# Reading an antibody interface on serine acetyltransferase, one substitution at a time

The surface that this antibody covers belongs to serine acetyltransferase, an enzyme of cysteine biosynthesis. It is a mixed patch. A loop supplies isoleucines and prolines with an acidic residue among them, a neighbouring strand adds another isoleucine and basic side chains, and an arginine sits off to one side. A binder here has both grease and charge to answer.

Everything said below about structure or binding comes from computer prediction; nothing has been measured.

Target, serine acetyltransferase: MDIPTSTRIDGNPIVHHPVGLVISDNAHIENNVQLRQNTTIGVRRSGGPAPRLREGADIGANVVILGGVTVGERATIGAGSVVLIDIPPGAIAVGNPARIVRKDQ

Starting antibody, heavy and light variable domains: VH: QVQLQQSGAEVKKPGESLKISCEASGYDFALSSIGWVRQMPGKGLEWMGIINPLLSETRYSPPFQGQVTITADRSITTAYLEWSSLKASDTAMYYCARSQLPEPPNPFKPWGQGTLVTVSS VL: DIQMTQSPDSLAVSLGERATINCESSQTLLDSETGFNYLAWYQQKPGQPPKLLISWASWRRSGVPDRFSGSGSGTSFTLTISSLQAEDVAVYYCQQYLQIPLTFGQGTRLEIK

A model of the two together, with the target as the first chain:
């Protein structure tokens, strides 16, 4: 698990399996975000913008989230997805590149 | 850090050609789209068209089909809006704006600062 | 093509009071497959480019004050400013992004009464 001390974490993220978890120092992880193994939350290039994961976002295993994107409140990112776009609150997104499949109830 | 820098204001005469630019930075240019929006003096926003830089695929709003050409150069991360023969009615502010998705489009964020085009004799 | 109609064309509201702007589409913006409404709201202050306020009818974007909210579904949508501030003087546009051609409402000018 590689999380720089400068990474902004609001409260208690829920880390199920910290193996292979890499988070950029510029990322912002809000409260109750769920994280799983083999997941990268980072920039596309050095010095570029980093992701913001909003409260309660549920990130699957083997996910890659890159660039200045926002994953909305309680959105779900399916395992193995590559997120390069903003994901609205409550959405389920999957794929490489990830696309919105549907609104979660 | 994501920025769209447009070329400067233009003063032109009817019948002249013009190509204005929108230089993108801070993101992967090929994986997003650039749209162009016209705002005539004192009027609202009109979507002109959008380009997918990866596929060089352009879609136009019907009033602008055949009236302008939208292109992109990935090597310098720049989109263009071009007229072959300007009309006085082309006097307007022109904005470029980024859509995170090439298909289907997302709402525009960010916007360029705008390029004022004045066409008069 | 989807036509977007805003009302009113202009309004004046006292500081601290509620402003309400309506937007109607000629076709539903609710996609039955995704369950989302493909509607955005933009703010344009004098001499500035538009700024995205709200996506998906109700998702307030980062950096947008809490007094802004969006609501509605299908063909009828509302932008509400709960307590008007001086810096909110602008023209507001709704926009659909369900299908090409993308279309904007005609704009609503908001002024201080």
């Amino acid at each position: 698990m590689d999380i720089p001390t400068s990474t902004r974490i609001d409260g208690n993220p829920i880390v199920h399996h910290p193996v292979g978890l890499v988070i950029s120092d510029n990322a912002h992880i809000e409260n109750n975000v769920q994280l799983r193994q083999n997941t990268t939350i980072g920039v596309r290039r050095s010095g570029g913008p980093a992701p913001r994961l909003r409260e309660g976002a549920d990130i699957g295993a083997n996910v890659v989230i890159l660039g200045g994107v926002t994953v909305g409140e309680r959105a779900t990112i399916g395992a193995g997805s590559v997120v390069l776009i903003d994901i609205p609150p409550g959405a389920i997104a999957v794929g490489n590149p990830a696309r919105i499949v549907r609104k979660d109830q | 850090q994501v920025q769209l820098q447009q070329s400067g204001a233009e003063v032109k005469k009817p019948g002249e050609s013009l190509k204005i630019s929108c230089e993108a930075s801070g993101y992967d240019f090929a994986l997003s789209s650039i749209g162009w929006v016209r705002q005539m003096p004192g009027k609202g926003l009109e979507w002109m068209g959008i380009i997918n830089p990866l596929l060089s695929e352009t879609r136009y709003s019907p009033p602008f089909q055949g009236q302008v050409t939208i292109t992109a150069d990935r090597s310098i991360t720049t989109a263009y809006l071009e007229w072959s023969s300007l009309k006085a009615s082309d006097t307007a502010m022109y904005y470029c704006a980024r859509s995170q998705l090439p298909e289907p489009p997302n709402p525009f964020k960010p916007w360029g600062q705008g390029t004022l085009v004045t066409v008069s004799s | 093509d989807i036509q977007m109609t805003q009302s009113p064309d202009s309004l004046a509201v006292s500081l601290g009071e509620r402003a309400t702007i309506n937007c109607e589409s000629s076709q539903t913006l609710l996609d039955s497959e995704t369950g989302f409404n493909y509607l955005a709201w933009y703010q344009q202050k004098p001499g500035q480019p538009p700024k995205l306020l709200i996506s998906w009818a109700s998702w307030r974007r980062s950096g947008v004050p809490d007094r802004f909210s969006g609501s509605g579904s299908g063909t009828s949508f509302t932008l509400t400013i709960s307590s008007l501030q001086a810096e909110d003087v602008a023209v507001y546009y709704c926009q659909q992004y369900l299908q090409i051609p993308l279309t904007f409402g005609q704009g609503t000018r908001l002024e201080i009464k």

Residues are numbered sequentially along each chain as shown, not by an antibody numbering scheme.

In the starting model, the heavy chain reaches target Arg44 with Asp28, and target Ile85 and Asp86 with Gln100 and Leu101. The light chain lays Phe36, Trp56 and Trp59 over the greasy part of the patch, while its Arg61 pairs with target Asp86. Each trial below changes one residue of the current best design, called the parent.

## Light T34Y

Light Thr34 lies in the first light-chain loop, where its backbone hydrogen-bonds to the backbone of target Lys103. The substitution puts a large aromatic ring on that spot. Does the T34Y variant bind the target more or less avidly than the parent?

Far less avidly, according to the prediction, so the parent keeps Thr34. The model finds no placement for Tyr34 that can be trusted. A plausible reason is size: tyrosine is much bulkier than threonine.

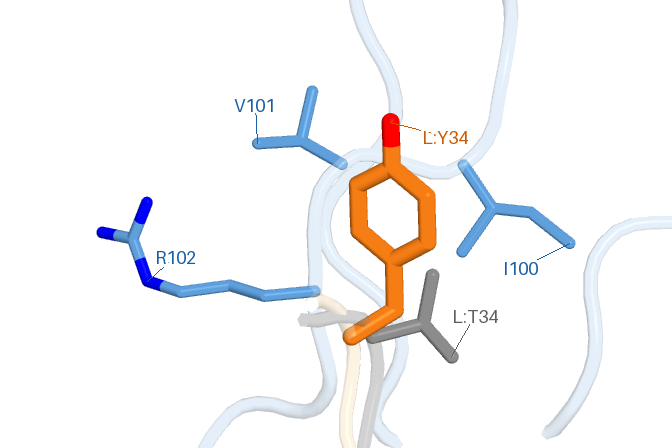
Light T34Y laid onto the earlier design's pose, with the old side chain in gray, the new one in orange, and target Ile100, Val101 and Arg102 in blue. Throughout, dashed lines are the polar contacts of just the one model drawn; the text goes by what most predictions agree on, which may be fewer bonds.

## Light I100L

Light Ile100 sits in the third light-chain loop and has no lasting contact with the target. Leucine has the same atoms in a different branching pattern. Would I100L be a step backward for this binder?

No, the prediction is more like standing still, and the parent is unchanged. Leu100 makes no lasting target contact either. A near-identical greasy side chain away from the interface probably has little to alter.

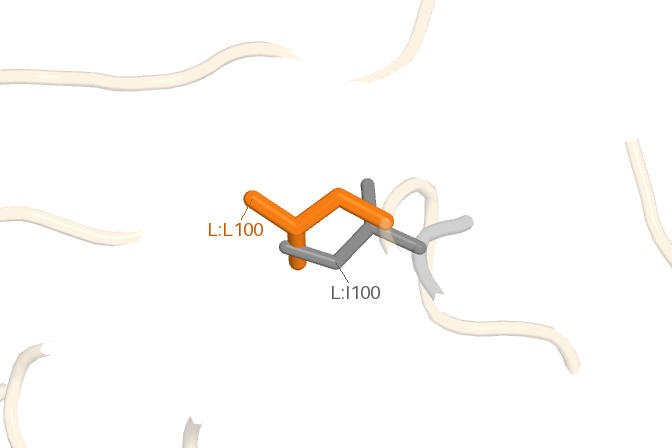
Light I100L in close-up, with no target residue near enough to be drawn.

## Light T34N

Back at light Thr34, with its backbone link to target Lys103, the new residue is asparagine, similar in scale but more polar. Were the binder to carry T34N, how would it fare relative to the parent?

It is predicted to do worse, and Thr34 stays. The backbone hydrogen bond to Lys103 survives in the model, so its loss cannot be the explanation. Asparagine's extra polarity may suit the neighbourhood of target Ile100 and Val101 poorly, though the contacts do not prove it.

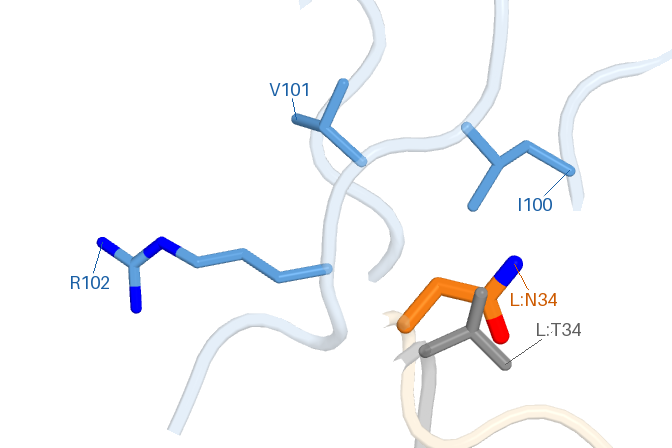
Light T34N in close-up, with target Ile100, Val101 and Arg102 drawn.

## Light T34I

The same position now receives isoleucine, which is greasy and branched like threonine but has no hydroxyl. The old residue's one listed contact is again the backbone bond to target Lys103. Does T34I bind more avidly, less avidly, or equally avidly?

About equally avidly, the prediction says, so the parent stands. Ile34 keeps the backbone bond and adds contact with target Ile100 and Val101. Greasy character seems tolerated here, but the added contact brings no predicted gain.

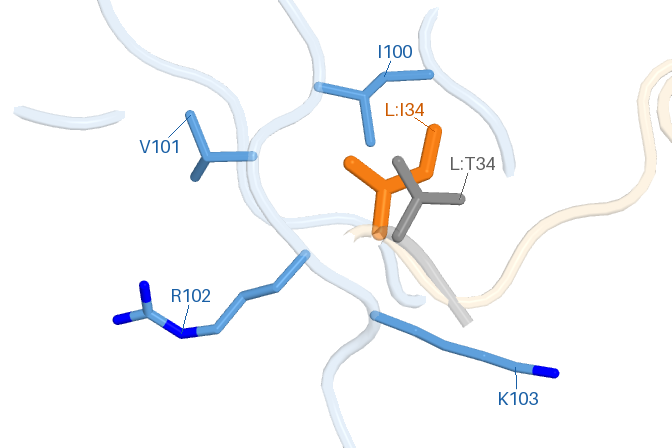
Light T34I in close-up, with target Ile100, Val101, Arg102 and Lys103 drawn.

## Heavy L31Q

Heavy Leu31, in the first heavy-chain loop, only grazes target Arg44 and Leu84. Glutamine is of similar length but polar. Would L31Q be a step backward?

Yes, binding is predicted to worsen, and Leu31 remains. Oddly, Gln31 rests more firmly against target Leu84 than leucine did, so the contacts alone do not account for the result. One possible reason is that a polar amide is a poor partner for a greasy leucine.

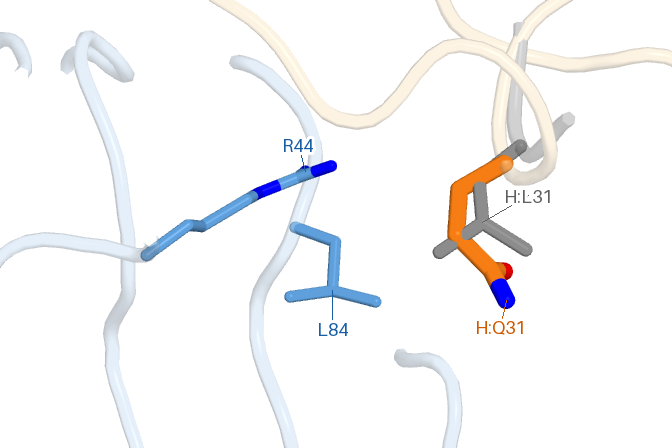
Heavy L31Q in close-up, with target Arg44 and Leu84 drawn.

## Light G35L

Light Gly35 sits between Thr34 and Phe36 in the first light-chain loop. Having no side chain, it makes only a glancing contact with target Lys103. The substitution adds a greasy, medium-sized side chain. How would a binder carrying G35L fare against the parent?

Likely better, by the prediction. Leu35 is carried forward, and the design that holds it becomes the parent. In the model, the new side chain lies against target Gln105, near the end of the target chain. The likely benefit is simply added contact surface where glycine offered almost none.

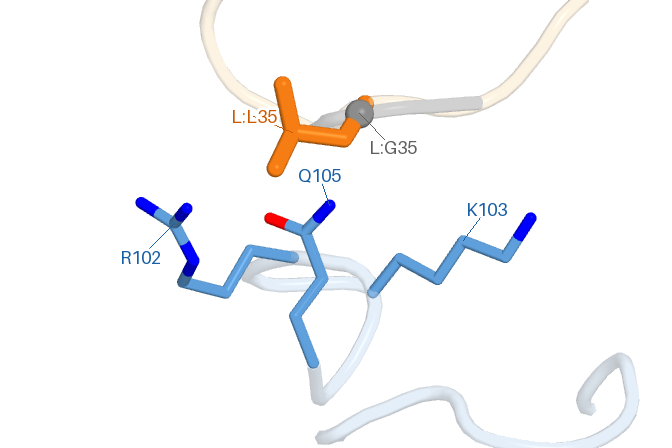
Light G35L in close-up, with target Arg102, Lys103 and Gln105 drawn.

## Light E33K

Light Glu33, in the same loop, brushes target Val101 and Arg102. Lysine reverses its charge from negative to positive. Does the E33K variant bind more or less avidly than the parent?

Neither: the two are predicted to be about equal, and Glu33 stays. Lys33 touches the same two residues just as lightly. Elsewhere, the backbone of heavy Tyr27 gains a hydrogen bond to target Arg45, without visible profit. The side chain probably engages the target too weakly for its charge to matter much.

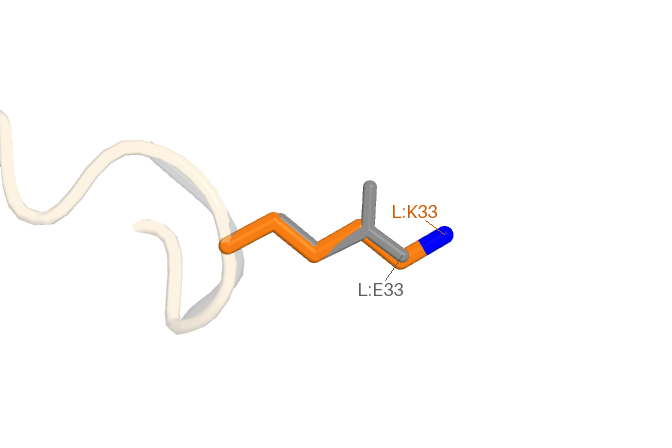
Light E33K in close-up, with no target residue near enough to be drawn.

## Light R61Q

Light Arg61, in the second light-chain loop, forms a salt bridge with target Asp86. Glutamine stays polar but gives up the positive charge. Would R61Q be a step backward?

Yes, the prediction is for worse binding, and Arg61 is kept. Gln61 has only a faint contact with Asp86, and heavy Gln100 also loses a hydrogen bond to that same acid. The lost charge pairing is the likeliest cause, although the change at Gln100 may contribute.

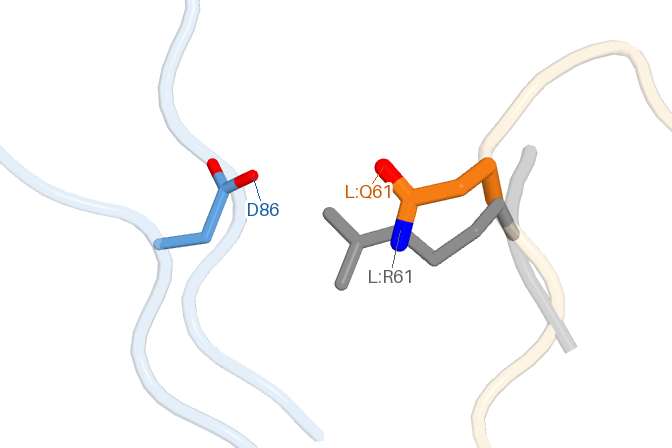
Light R61Q in close-up, with target Asp86 drawn.

## Light R61Y

The same arginine, with the same salt bridge to target Asp86, is now exchanged for tyrosine, which is large and aromatic but uncharged. How would the R61Y binder fare relative to the parent?

Likely worse, according to the prediction, so Arg61 remains. Tyr61 hardly meets Asp86 in the model. As with glutamine, the missing positive charge is a reasonable explanation, and the ring's bulk does not appear to make up for it.

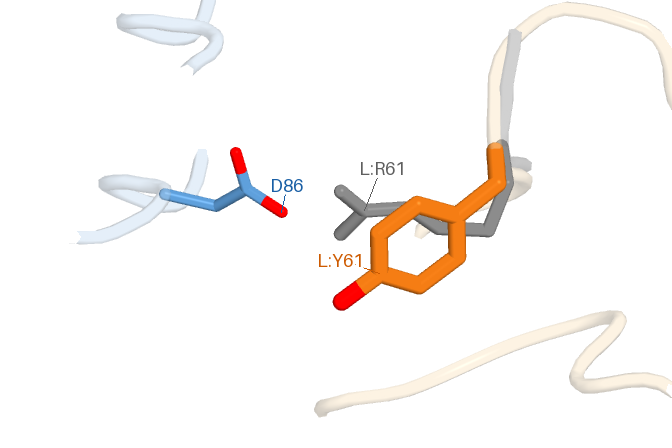
Light R61Y in close-up, with target Asp86 drawn.

## Heavy Q100K

Heavy Gln100 lies in the third heavy-chain loop. It rests on target Ile85 and Asp86, and hydrogen-bonds to both the backbone and the side chain of Asp86. Lysine brings a positive charge toward that acid. Does Q100K bind more or less avidly than the parent?

Far less avidly, the prediction says, and Gln100 stays. No reliable position emerges for Lys100. Opposite charge alone evidently does not guarantee a good fit; a charged amine may be unable to replace the hydrogen bonding of a neutral amide.

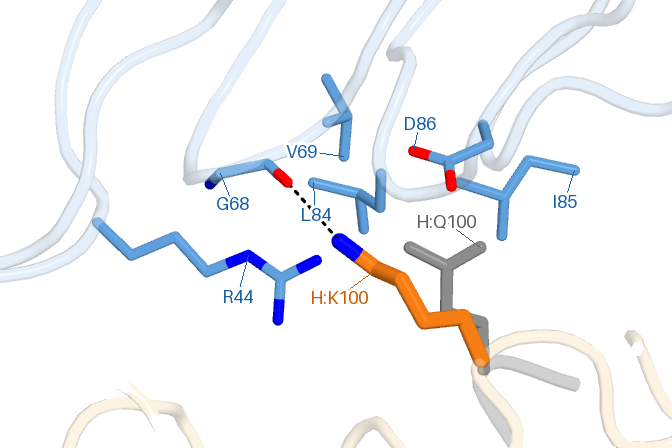
Heavy Q100K in close-up, with target Arg44, Gly68, Val69, Leu84, Ile85 and Asp86 drawn.

## Light W59Y

Light Trp59, in the second light-chain loop, spreads across target Thr70, Asp86, Ile87, Pro88 and Pro89. Tyrosine keeps an aromatic ring but is smaller and carries a hydroxyl. Would W59Y be a step backward?

Yes, and a large one by prediction, so Trp59 is retained. The model cannot settle Tyr59 with any assurance. The likely reason is that a smaller ring covers less of this broad, mostly greasy surface.

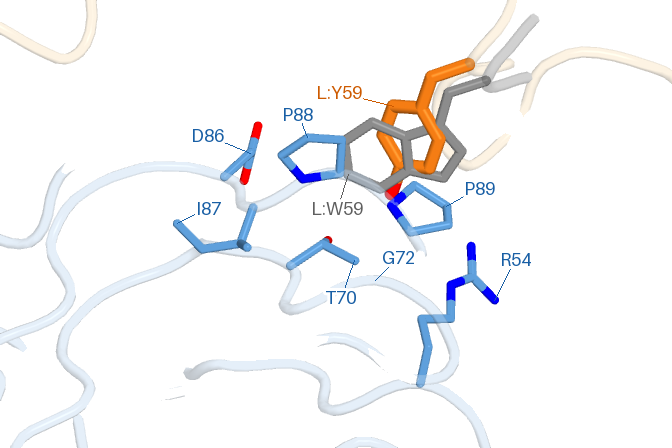
Light W59Y in close-up, with target Arg54, Thr70, Gly72, Asp86, Ile87, Pro88 and Pro89 drawn.

## Light F36I

Light Phe36, in the first light-chain loop, sits against target Pro88, Ala91, Ile100 and Lys103. Isoleucine is also greasy, but it is smaller and has no ring. Were the binder to carry F36I, how would it fare?

Likely much worse than the parent, on the prediction, and Phe36 stays. Ile36 gets no dependable placement. Grease alone does not seem to be enough here; the size and flatness of the ring probably count too.

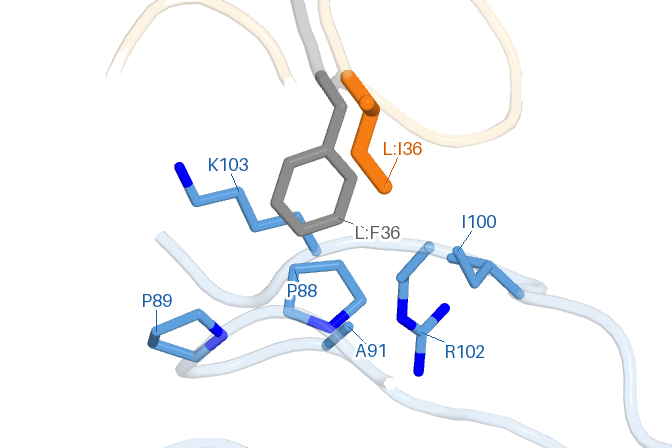
Light F36I in close-up, with target Pro88, Pro89, Ala91, Ile100, Arg102 and Lys103 drawn.

## Heavy P102Y

Heavy Pro102, in the third heavy-chain loop, follows Leu101 and has no lasting contact with the target. Tyrosine exchanges a compact, rigid residue for a large aromatic one. Does P102Y bind more or less avidly than the parent?

More avidly, the model predicts. Tyr102 is carried forward alongside light Leu35, making a new parent. Yet Tyr102 has no lasting target contact either, so the contacts leave the improvement unexplained.

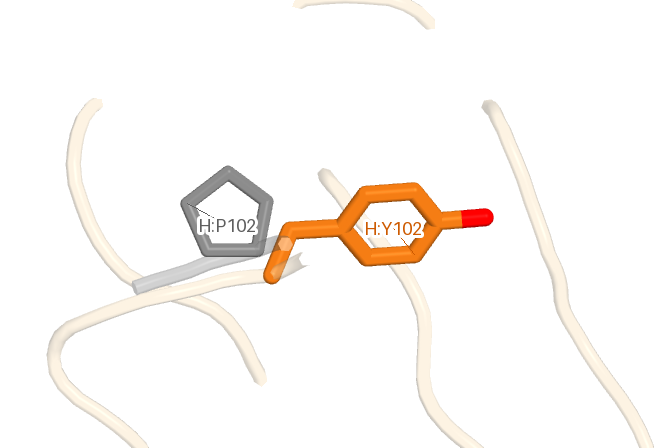
Heavy P102Y in close-up, with no target residue near enough to be drawn.

## Light F36H

Light Phe36 again covers target Pro88, Ala91, Ile100 and Lys103. Histidine keeps a flat aromatic ring but makes it smaller and more polar. Would F36H be a step backward?

Yes, binding is predicted to worsen greatly, and the parent keeps Phe36. The position of His36 is left uncertain. An aromatic ring by itself seems insufficient; a polar one is probably a poor match for proline, alanine and isoleucine.

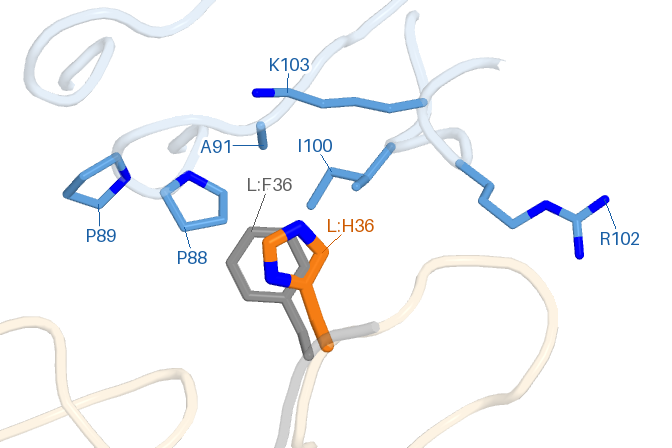
Light F36H in close-up, with target Pro88, Pro89, Ala91, Ile100, Arg102 and Lys103 drawn.

## Heavy D28Q

Heavy Asp28, in the first heavy-chain loop, lies against target Arg44 and forms a salt bridge with it. Glutamine is longer and polar but neutral. How would the D28Q binder fare relative to the parent?

Likely worse, by prediction, so Asp28 stays. Gln28 still touches Arg44, but the salt bridge is gone, and light Leu35 loses its contact with target Gln105. The missing negative charge is the likely local reason; how much the distant change adds is unclear.

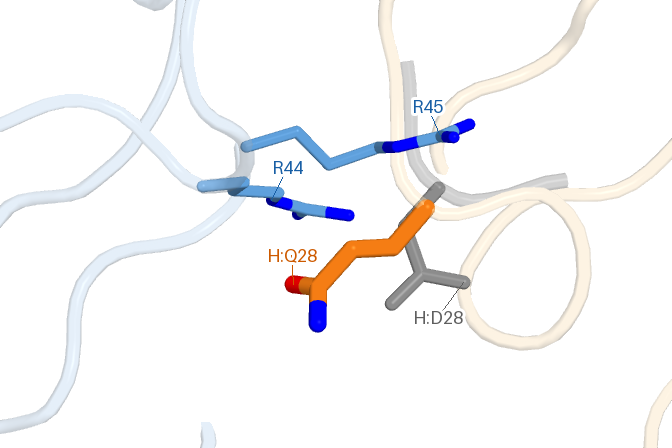
Heavy D28Q in close-up, with target Arg44 and Arg45 drawn.

## Light F36Q

At light Phe36, with its contacts to target Pro88, Ala91, Ile100 and Lys103, glutamine removes the ring and adds a polar amide. Does F36Q bind more or less avidly than the parent?

Far less avidly, the prediction holds, and Phe36 remains. Gln36 is not placed convincingly. A polar, ringless side chain is probably badly suited to this greasy surface.

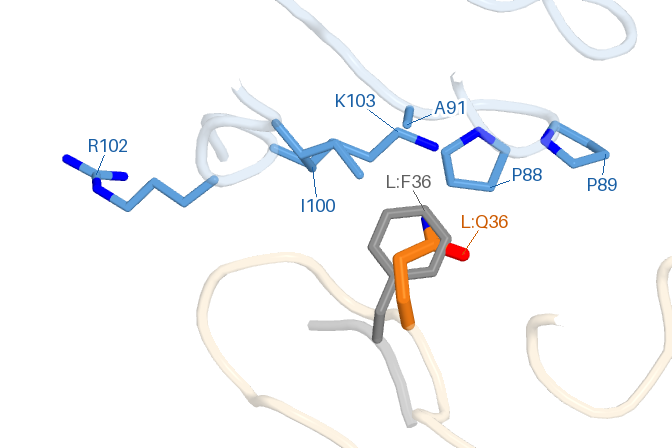
Light F36Q in close-up, with target Pro88, Pro89, Ala91, Ile100, Arg102 and Lys103 drawn.

## Light F36I, a second time

This substitution has appeared before, but the parent now also carries heavy Tyr102. Phe36 still meets target Pro88, Ala91, Ile100 and Lys103. Would F36I be a step backward in this setting?

Yes, again a large one by prediction, so Phe36 is kept. Ile36 once more lacks a trustworthy pose. The need for a large greasy ring appears to persist in the changed parent.

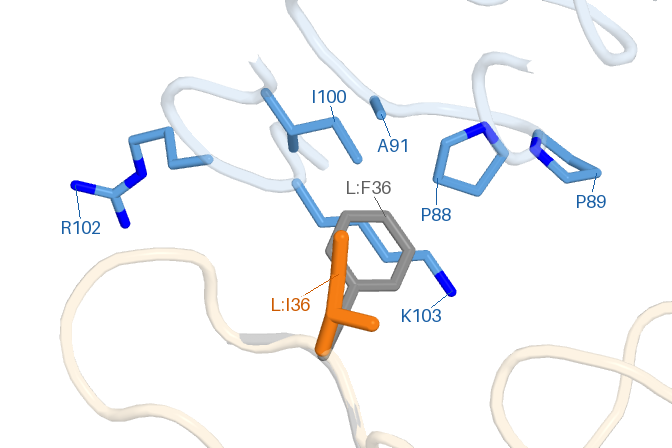
Light F36I in the later parent, with target Pro88, Pro89, Ala91, Ile100, Arg102 and Lys103 drawn.

## Heavy L101Q

Heavy Leu101, in the third heavy-chain loop, rests on target Ile85. Glutamine replaces a greasy side chain with a polar one of similar length. How would a binder with L101Q fare against the parent?

Likely on par, the prediction says, and Leu101 stays. Gln101 still lies against Ile85. Keeping that contact may be enough to offset the change in polarity.

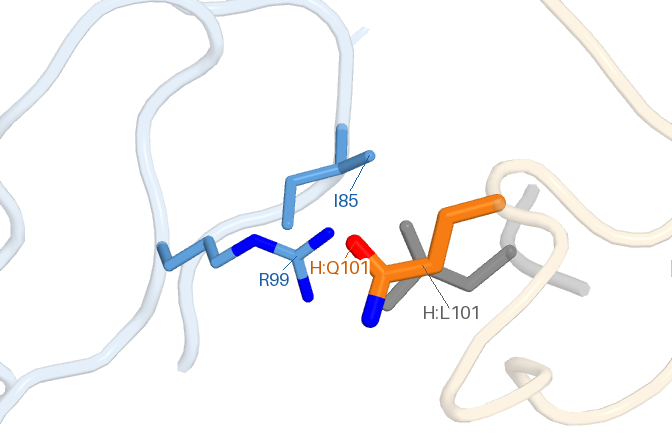
Heavy L101Q in close-up, with target Ile85 and Arg99 drawn.

## The best design

The best design is the last parent, which differs from the start by light G35L + heavy P102Y. It is predicted to bind far better than the starting antibody, and the model has moderate confidence in its interface.

Final antibody, heavy and light variable domains: VH: QVQLQQSGAEVKKPGESLKISCEASGYDFALSSIGWVRQMPGKGLEWMGIINPLLSETRYSPPFQGQVTITADRSITTAYLEWSSLKASDTAMYYCARSQLYEPPNPFKPWGQGTLVTVSS VL: DIQMTQSPDSLAVSLGERATINCESSQTLLDSETLFNYLAWYQQKPGQPPKLLISWASWRRSGVPDRFSGSGSGTSFTLTISSLQAEDVAVYYCQQYLQIPLTFGQGTRLEIK

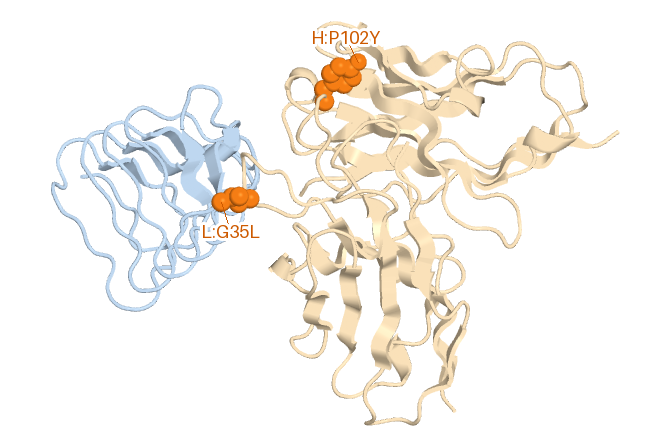
The whole final complex, with the target in pale blue, the binder in pale orange, and the side chains that differ from the start shown as orange spheres.

## What this target wants from a binder

The predictions favor a large greasy aromatic at light position 36, against target Pro88, Ala91 and Ile100. Isoleucine, histidine and glutamine all fare far worse there, so neither grease without a ring nor a polar ring seems to serve. Light position 59 likewise favors tryptophan over tyrosine, across target Ile87, Pro88 and Pro89. Light Trp56 also touches this greasy area, but it is never varied, so its importance remains untested.

Charge matters at two points. A positive residue at light 61 suits target Asp86, and neither glutamine nor tyrosine replaces it. A negative residue at heavy 28 suits target Arg44, where neutral glutamine does worse. Matching charges is not a universal recipe, however: at heavy 100, beside the same Asp86, the predictions favor neutral glutamine strongly over lysine.

Light position 34 calls for restraint. Threonine and isoleucine come out level, asparagine is worse, and tyrosine is far worse. Next door, leucine at light 35 is favored over glycine, probably because it reaches target Gln105. At heavy 31, leucine is favored over glutamine, though the contacts do not say why.

Other places are more forgiving. Light 33 accepts a reversed charge, light 100 accepts leucine for isoleucine, and heavy 101 accepts glutamine for leucine, each with little predicted change. Heavy 102 is a reminder to stay humble: tyrosine is favored over proline there without any lasting contact to explain it.

For a new binder to this patch, then, the predictions favor keeping the large aromatics over the prolines and isoleucines, keeping the charge pairs with Asp86 and Arg44, and filling empty space near Gln105 with a modest greasy side chain. They advise against shrinking or polarizing the aromatic at light 36, shrinking the one at light 59, and crowding light 34 with a bulky ring.